# Minibinder substitutions at the interface with RuvC

The target was the crossover junction endodeoxyribonuclease RuvC from unclassified Elusimicrobiota.

Target sequence: MIVLGIDPGLARCGWAVIEQNARKDNKIIDFGCIETKATTELPQRLTALYSTLEEIINKYKPHVVSLEKQYLFMNNKSVLATSQARGVIVLVAARNNLPIREYNPKLVKMSVTGYGAADKQQIQRMVKILLKLKEIPTPDDIADAMAVGLCHLNSASLNLKL

Starting binder sequence: MSEKQRKKIVSILMSLGKTEEEAKEFLEQMQEEFPDEEILQMLEHRYKRASEESKNAIRQLIKIYRERIKEKKQ

Computed backbone of the complex, before any changes:
């Protein structure tokens, strides 16, 4: 099973490709962050996001896209950009016949750390351990993508690979 | 951590499916990254959702970490 975990964003979109083997061990295959500048026109930013995600999908052939659920908050310009990025992600998944699974933020935290109120550093440290990383990746969006990818793989009911 | 505690934790992790080397590495990394209190908290939450097969192993880990925390307060 190969999951593409994504942390949506227009300026920064974190992604992680994780493979689960028959022993339910998770292996990081590749990861990164798609960056676009605010000074670049919106159509070009969305095109870059789409094209890069399609390249990732074609290279790694994931079986599913995993996302964190989005909740609306008032007076937040980042919500608009995140929604635009999510639209591109849904489109590229649809064009490639990939199912999308969405997970609420508390469930993502619980699946990685066992603790729904875990802070960002606790999640990053646990992601590092679970994926056997040499260091916590930067920017933070990458670890967030890893966490939501792990959440999908762990949702096969309490895979306790401690 | 005492050698007795370490060997017991490694044995429990092996019962959950890890090889001995995987269990030793996992324990080392967890001890490096988290204080005992945070490890206990994570174990207690995992216990609530554990399969019956895993519950006994997690209960044993919880007992060990409770003892470790109690020892530090003395």
């Amino acid at each position: 099973m190969i999951v593409l975990g994504i942390d949506p964003g227009l300026a920064r979109c974190g992604w992680a490709v994780i493979e689960q083997n028959a022993r339910k061990d998770n292996k990081i295959i590749d990861f990164g962050c798609i960056e676009t500048k605010a000074t670049t026109e919106l159509p070009q930013r969305l095109t870059a996001l789409y094209s890069t995600l399609e390249e990732i999908i074609n290279k790694y052939k994931p079986h599913v896209v995993s996302l964190e659920k989005q909740y609306l908050f008032m007076n937040n310009k980042s919500v608009l950009a995140t929604s635009q990025a999510r639209g591109v992600i849904v489109l590229v998944a649809a064009r490639n016949n990939l199912p999308i699974r969405e997970y609420n933020p508390k469930l993502v935290k619980m699946s990685v750390t066992g603790y729904g109120a875990a802070d960002k550093q606790q999640i990053q440290r646990m992601v590092k351990i679970l994926l056997k990383l040499k260091e916590i990746p930067t920017p933070d969006d990458i670890a967030d993508a890893m966490a939501v990818g792990l959440c999908h793989l762990n949702s096969a009911s309490l895979n306790l690979k401690l | 951590m005492s050698e007795k505690q370490r060997k017991k934790i490694v044995s429990i992790l092996m019962s959950l499916g890890k090889t001995e080397e995987e269990a030793k590495e996992f324990l080392e990394q967890m001890q490096e990254e988290f204080p005992d209190e945070e490890i206990l908290q994570m174990l207690e939450h995992r216990y609530k959702r554990a399969s019956e097969e895993s519950k006994n192993a997690i209960r044993q880990l919880i007992k060990i970490y409770r003892e470790r925390i109690k020892e530090k307060k003395q």

All structures and effects on binding were computed predictions, not measurements.

## Binder helices 2 and 3

The first variant, Glu33Val, replaced a helix 2 glutamate that lay against target Arg125 and Ile129 and formed a salt bridge with Lys128. Predicted affinity decreased sharply, and the complex could not be modelled reliably. A short, uncharged valine probably suited these basic neighbours poorly.

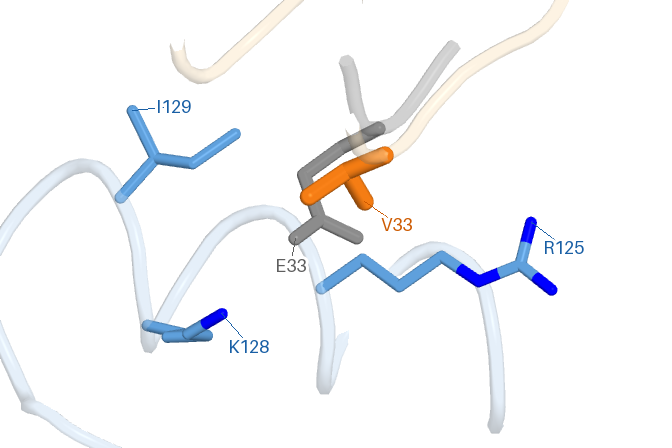
Glu33Val beside target Arg125, Lys128 and Ile129, with the old side chain gray, the new one orange and target residues blue. Each close-up shows one of several predicted models, with close polar atoms joined by dashes; the text goes by what most predictions agree on, which may be fewer bonds.

Gln41Leu and Met42Phe changed helix 3 residues that touched target Tyr115 and Thr113, respectively. The pair was predicted to strengthen binding and was carried forward. Leu41 stayed against Tyr115, while Phe42 reached beyond Thr113 to target Met126, Leu130 and Leu162. The ring plausibly filled this hydrophobic patch better, although neither substitution was tested alone.

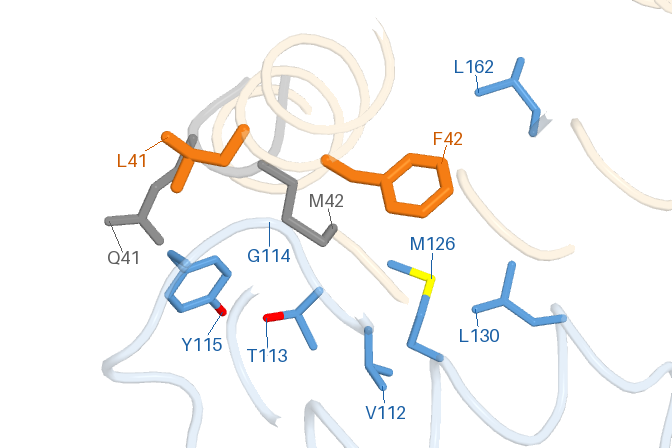
Met42Phe and Gln41Leu near target Thr113, Tyr115, Met126, Leu130 and Leu162.

Glu33Tyr removed a glutamate that now touched target Arg125 and Ile129, with a salt bridge and a backbone hydrogen bond to Arg125. The variant was predicted to bind far more weakly than the best design so far. No dependable arrangement emerged, so the cause was unclear.

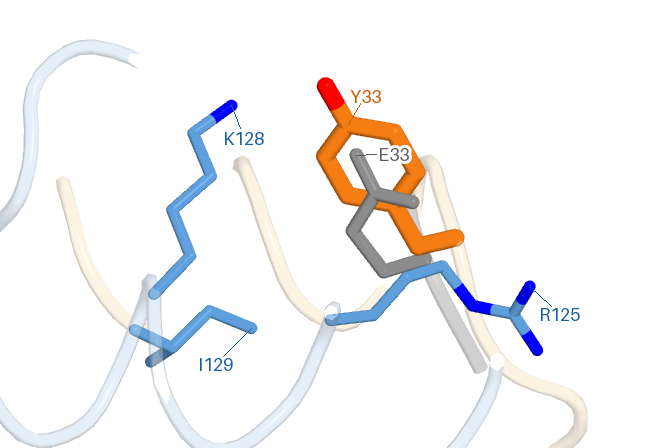
Glu33Tyr laid onto the earlier design's pose, beside target Arg125, Lys128 and Ile129.

Arg46His altered a helix 3 arginine that rested on Leu160 and Leu162 in the target's C-terminal tail and hydrogen-bonded to the backbone of Lys161. It was expected to reduce affinity greatly, and the binder's placement became uncertain. Histidine may have been too short to reproduce these contacts.

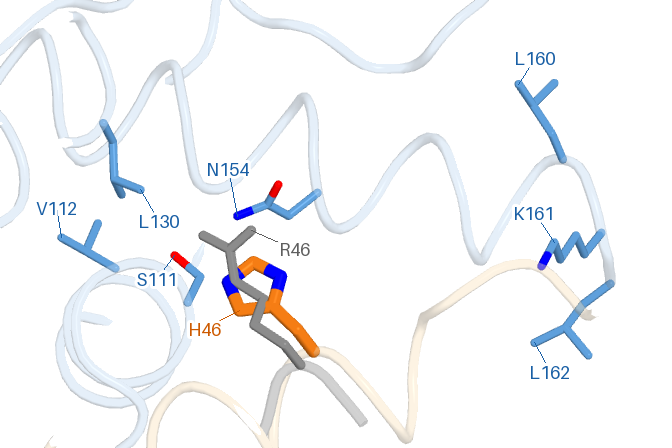
Arg46His near target Leu160, Lys161 and Leu162.

## Helix 4 and the face around target Tyr115 and Ile129

Gln31Leu in helix 2, with Ser54Asn and Asn56Glu in helix 4, changed residues that had no consistent target contact. This variant underperformed in silico and was dropped. The new residues also made no lasting contact. Binder Arg46 gained a hydrogen bond to the backbone of target Ser111, while binder Glu38 lost its hydrogen bond and packing with target Tyr115, suggesting an indirect effect.

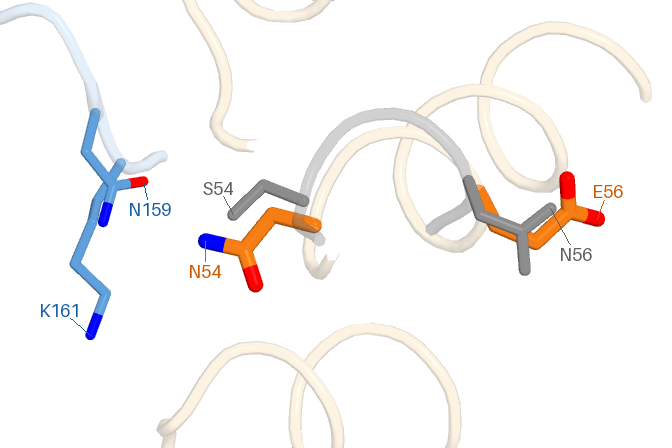
Ser54Asn and Asn56Glu, shown with target Asn159 and Lys161.

The next variant combined Glu33Tyr, Leu41Lys and Arg59Glu. Glu33 had engaged target Arg125 and Ile129, Leu41 had touched target Tyr115, and Arg59 in helix 4 had no stable contact. Predicted affinity increased, making this the best design so far. Tyr33 lay along target Arg125, Lys128 and Ile129, kept the backbone hydrogen bond to Arg125 and added a hydrogen bond to Lys128, as did binder Gln29. Lys41 remained against Tyr115, and Glu59 stayed out of contact. Because Glu33Tyr alone had scored poorly, the gain evidently depended on one or both accompanying substitutions, for reasons the contacts did not reveal.

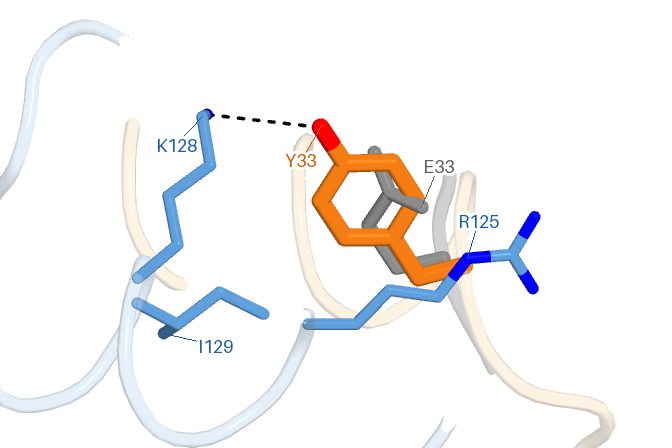
Glu33Tyr beside target Arg125, Lys128 and Ile129.

## The target's hydrophobic patch and C-terminal tail

Phe42His replaced the ring that contacted target Thr113, Met126, Leu130 and Leu162. It was predicted to weaken binding severely and gave no trustworthy complex. A smaller, polar ring was probably a poor match for this largely nonpolar patch.

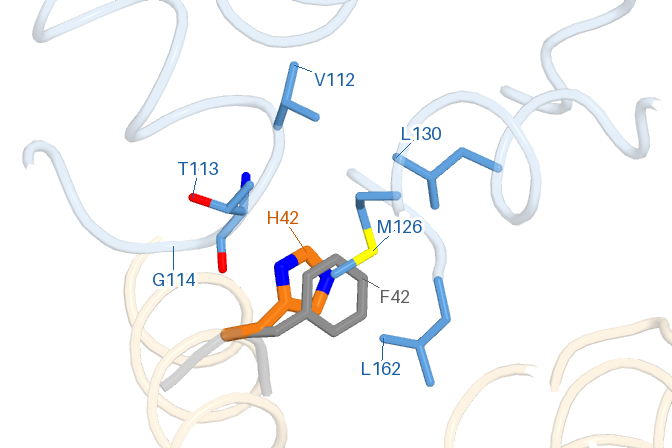
Phe42His laid onto the earlier design's pose, near target Thr113, Met126, Leu130 and Leu162.

Arg46Glu reversed the charge of the residue holding target Leu160, Lys161 and Leu162. Predicted affinity fell steeply, leaving the binding mode unresolved. Glutamate is shorter and cannot normally donate a hydrogen bond to a backbone carbonyl, which may explain the loss.

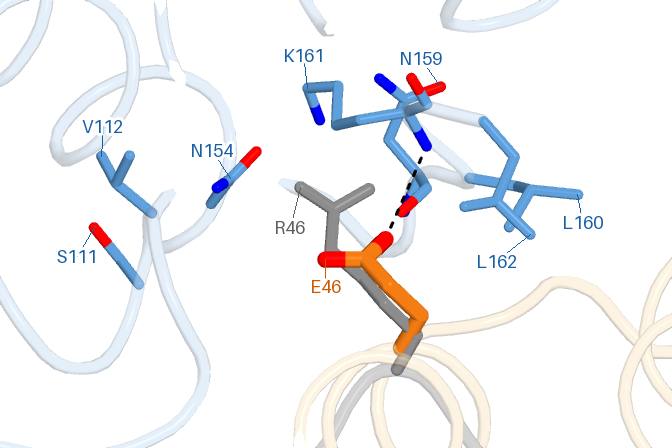
Arg46Glu near target Leu160, Lys161 and Leu162.

Phe34Tyr, Arg49Lys and Ala50Leu were introduced together. Phe34, in the loop after helix 2, had contacted target Gln122, Arg125, Met126 and Ile129. Arg49 had leaned on target Leu160 and hydrogen-bonded to the backbones of Asn154 and Leu160, while Ala50 only grazed target Leu158, Asn159 and Leu160. The variant underperformed badly in silico, with no reliable docking. The added hydroxyl or the bulkier leucine might have crowded the interface, but the effects could not be separated.

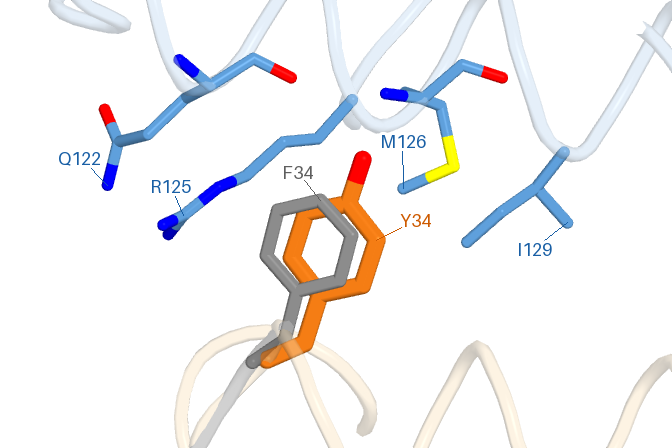
Phe34Tyr laid onto the earlier design's pose, near target Gln122, Arg125, Met126 and Ile129.

Arg46Leu put a nonpolar side chain in place of the arginine spanning target Leu160 to Leu162. This was expected to reduce affinity substantially, and the modelled complex was unreliable. Hydrophobicity alone apparently could not replace arginine's reach and hydrogen bonding.

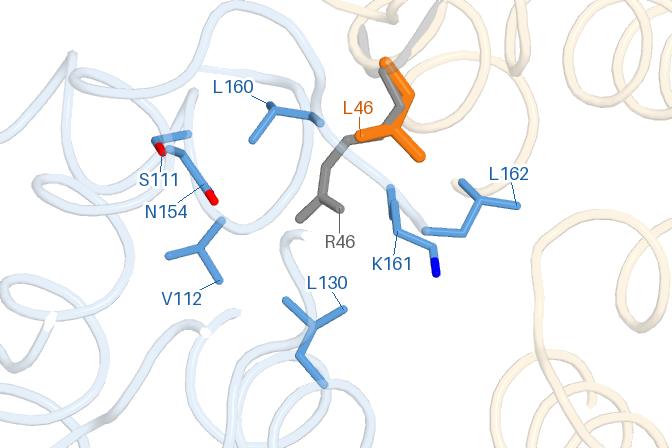
Arg46Leu laid onto the earlier design's pose, near target Leu160, Lys161 and Leu162.

Another variant carried Leu16Tyr, Glu22Gln and Arg46Val. Leu16 in helix 1 had touched target Leu162 and made a backbone hydrogen bond to Lys161, Glu22 in helix 2 had formed a salt bridge with target Lys132, and Arg46 had held the tail. Binding was predicted to be much weaker, and no clear orientation resulted. Losing Arg46 may have sufficed, although removing the salt bridge or enlarging residue 16 could have contributed.

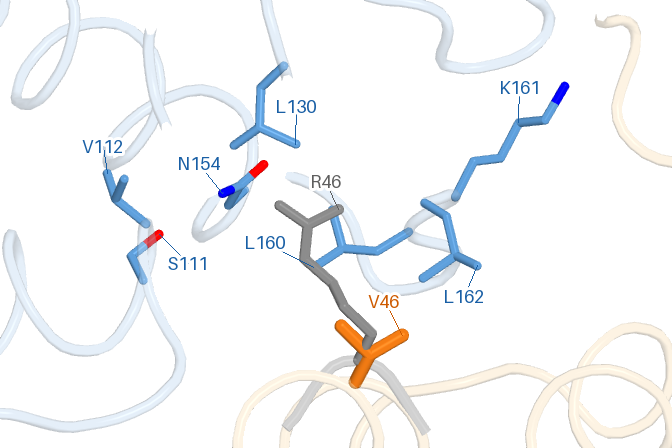
Arg46Val laid onto the earlier design's pose, near target Leu160, Lys161 and Leu162.

## Binder aromatics against the target helix

Tyr33Leu and Phe42Leu removed the rings lying against target Arg125, Lys128 and Ile129 and against target Thr113, Met126, Leu130 and Leu162, respectively. Predicted affinity decreased markedly. Leu33 kept the same neighbours without the hydrogen bonds, and Leu42 reached only Thr113. Nearby, binder Glu38 lost its hydrogen bond to target Gln122 and binder Leu43 left target Leu162. New contacts with target Met110, Val112 and Tyr115 apparently did not compensate for the poorer fit.

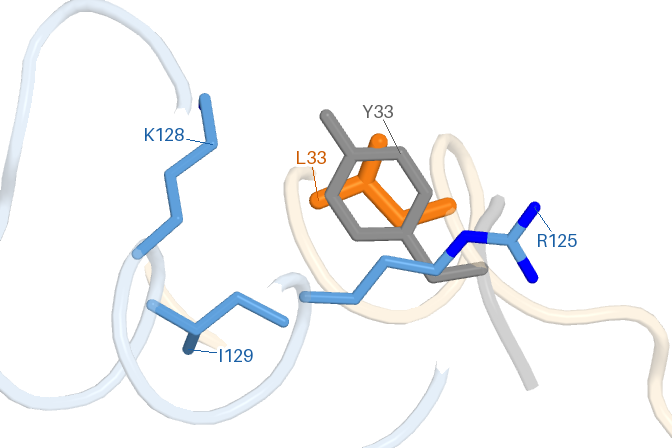
Tyr33Leu beside target Arg125, Lys128 and Ile129.

Tyr33His changed only the tyrosine that covered target Arg125, Lys128 and Ile129 and hydrogen-bonded to Lys128. It was predicted to weaken binding considerably, and the interface was left undefined. The smaller ring probably could not provide the same coverage and reach.

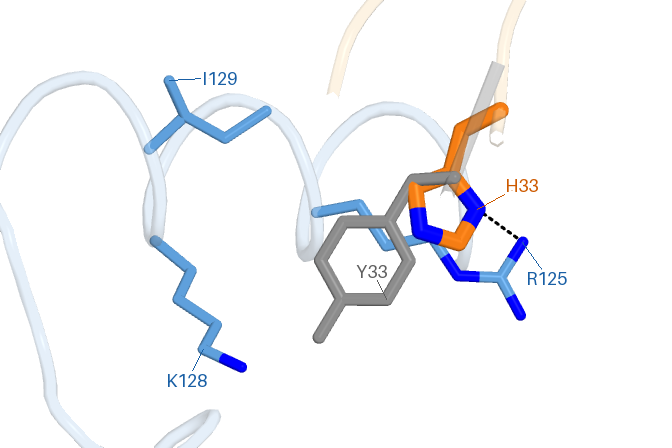
Tyr33His beside target Arg125, Lys128 and Ile129.

## The end of helix 3 and the rim of the interface

Arg46Gln and Ala50Gln replaced the arginine on target Leu160 to Leu162 and the alanine that brushed target Leu158 to Leu160. The pair underperformed by a wide margin in silico and yielded no credible complex. Glutamine can donate hydrogen bonds but lacks arginine's length and charge, a possible explanation, though Ala50Gln may also have mattered.

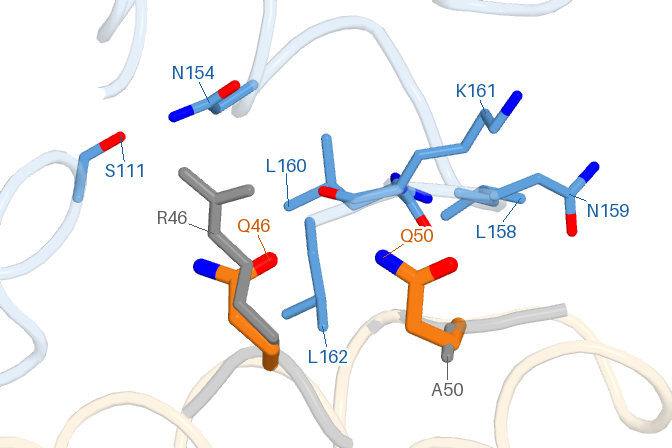
Arg46Gln and Ala50Gln laid onto the earlier design's pose, near target Leu158 to Leu162.

Arg49Leu replaced the arginine that touched target Leu160 and hydrogen-bonded to the backbones of Asn154 and Leu160. The variant was predicted to bind more tightly and became the best design so far. Leu49 retained the Leu160 contact without those hydrogen bonds, and binder Ile58 in helix 4 came into contact with target Leu162. Nonpolar packing seemed more useful here than the polar links.

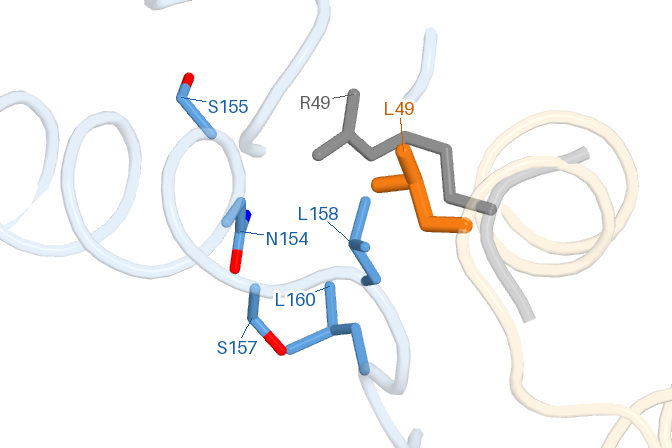
Arg49Leu near target Asn154, Leu158 and Leu160.

Arg46Met exchanged the arginine along target Leu160, Lys161 and Leu162 for a long, flexible, uncharged residue. Predicted affinity dropped heavily, and the binder's position was again uncertain. Length alone appeared insufficient, suggesting that arginine's charged, hydrogen-bonding tip mattered too.

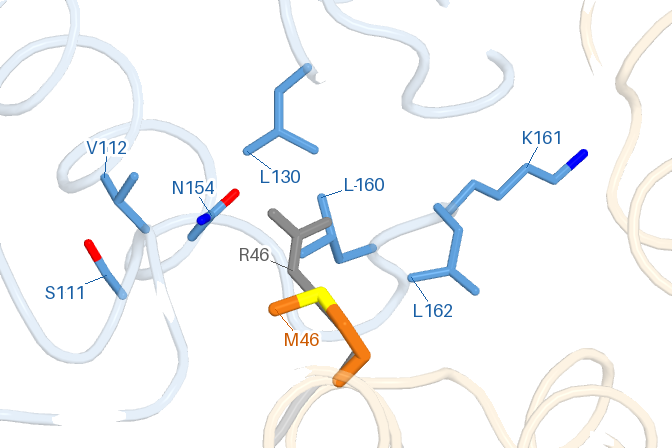
Arg46Met near target Leu160, Lys161 and Leu162.

Lys18Pro, Gln29Tyr and Ile58Phe were then combined. Lys18, in the loop after helix 1, had hydrogen-bonded to the backbone of target Leu162, Gln29 had touched target Ile129 and hydrogen-bonded to Lys128, and Ile58 had rested on target Leu162. The set was expected to reduce affinity greatly and produced no well-defined complex. Lost hydrogen bonds, a constrained loop or crowding could each have been responsible.

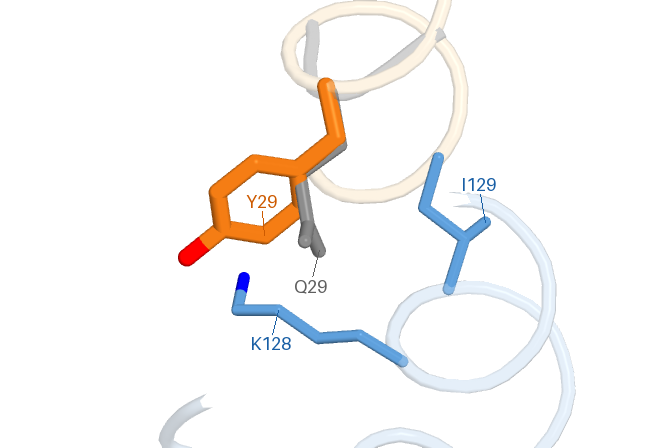
Gln29Tyr laid onto the earlier design's pose, beside target Lys128 and Ile129.

## The complex and the target's preferences

The best design overall carried Glu33Tyr, Gln41Lys, Met42Phe, Arg49Leu and Arg59Glu. It had a confidently modelled interface and was predicted to bind far more tightly than the starting design.

Final binder sequence: MSEKQRKKIVSILMSLGKTEEEAKEFLEQMQEYFPDEEILKFLEHRYKLASEESKNAIEQLIKIYRERIKEKKQ

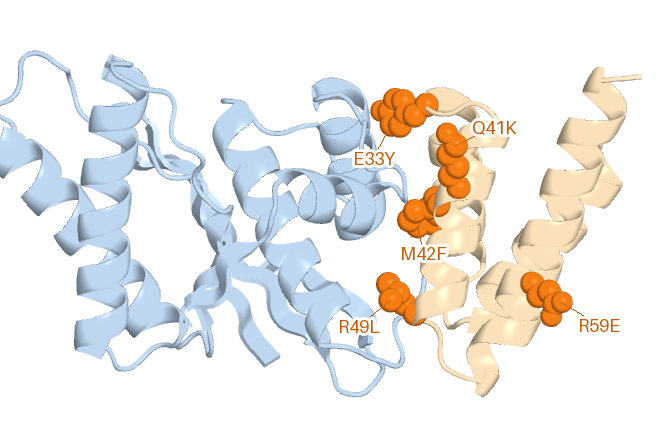
The final complex, with the target pale blue, the binder pale orange and side chains that differ from the start as orange spheres.

The predictions favored a large nonpolar ring at binder position 42, against target Thr113, Met126, Leu130 and Leu162. Along the target's tail, they favored arginine at 46 to reach the Lys161 backbone and leucine at 49 against Leu160, with binder Leu16, Leu43 and Ile58 gathered around Leu162. Tyrosine at 33 suited target Arg125, Lys128 and Ile129, but was favored only in the company of binder Lys41 and Glu59.

Binder Met30 and Phe34 covered target Met126 and Ile129, while binder Glu22, Gln29 and Glu38 made polar links to target Lys132, Lys128 and Gln122, respectively, although none was tested alone. The predictions argued against replacing Arg46, placing a smaller or polar residue at 42, shortening residue 33, or assuming that positions outside the interface could be changed freely.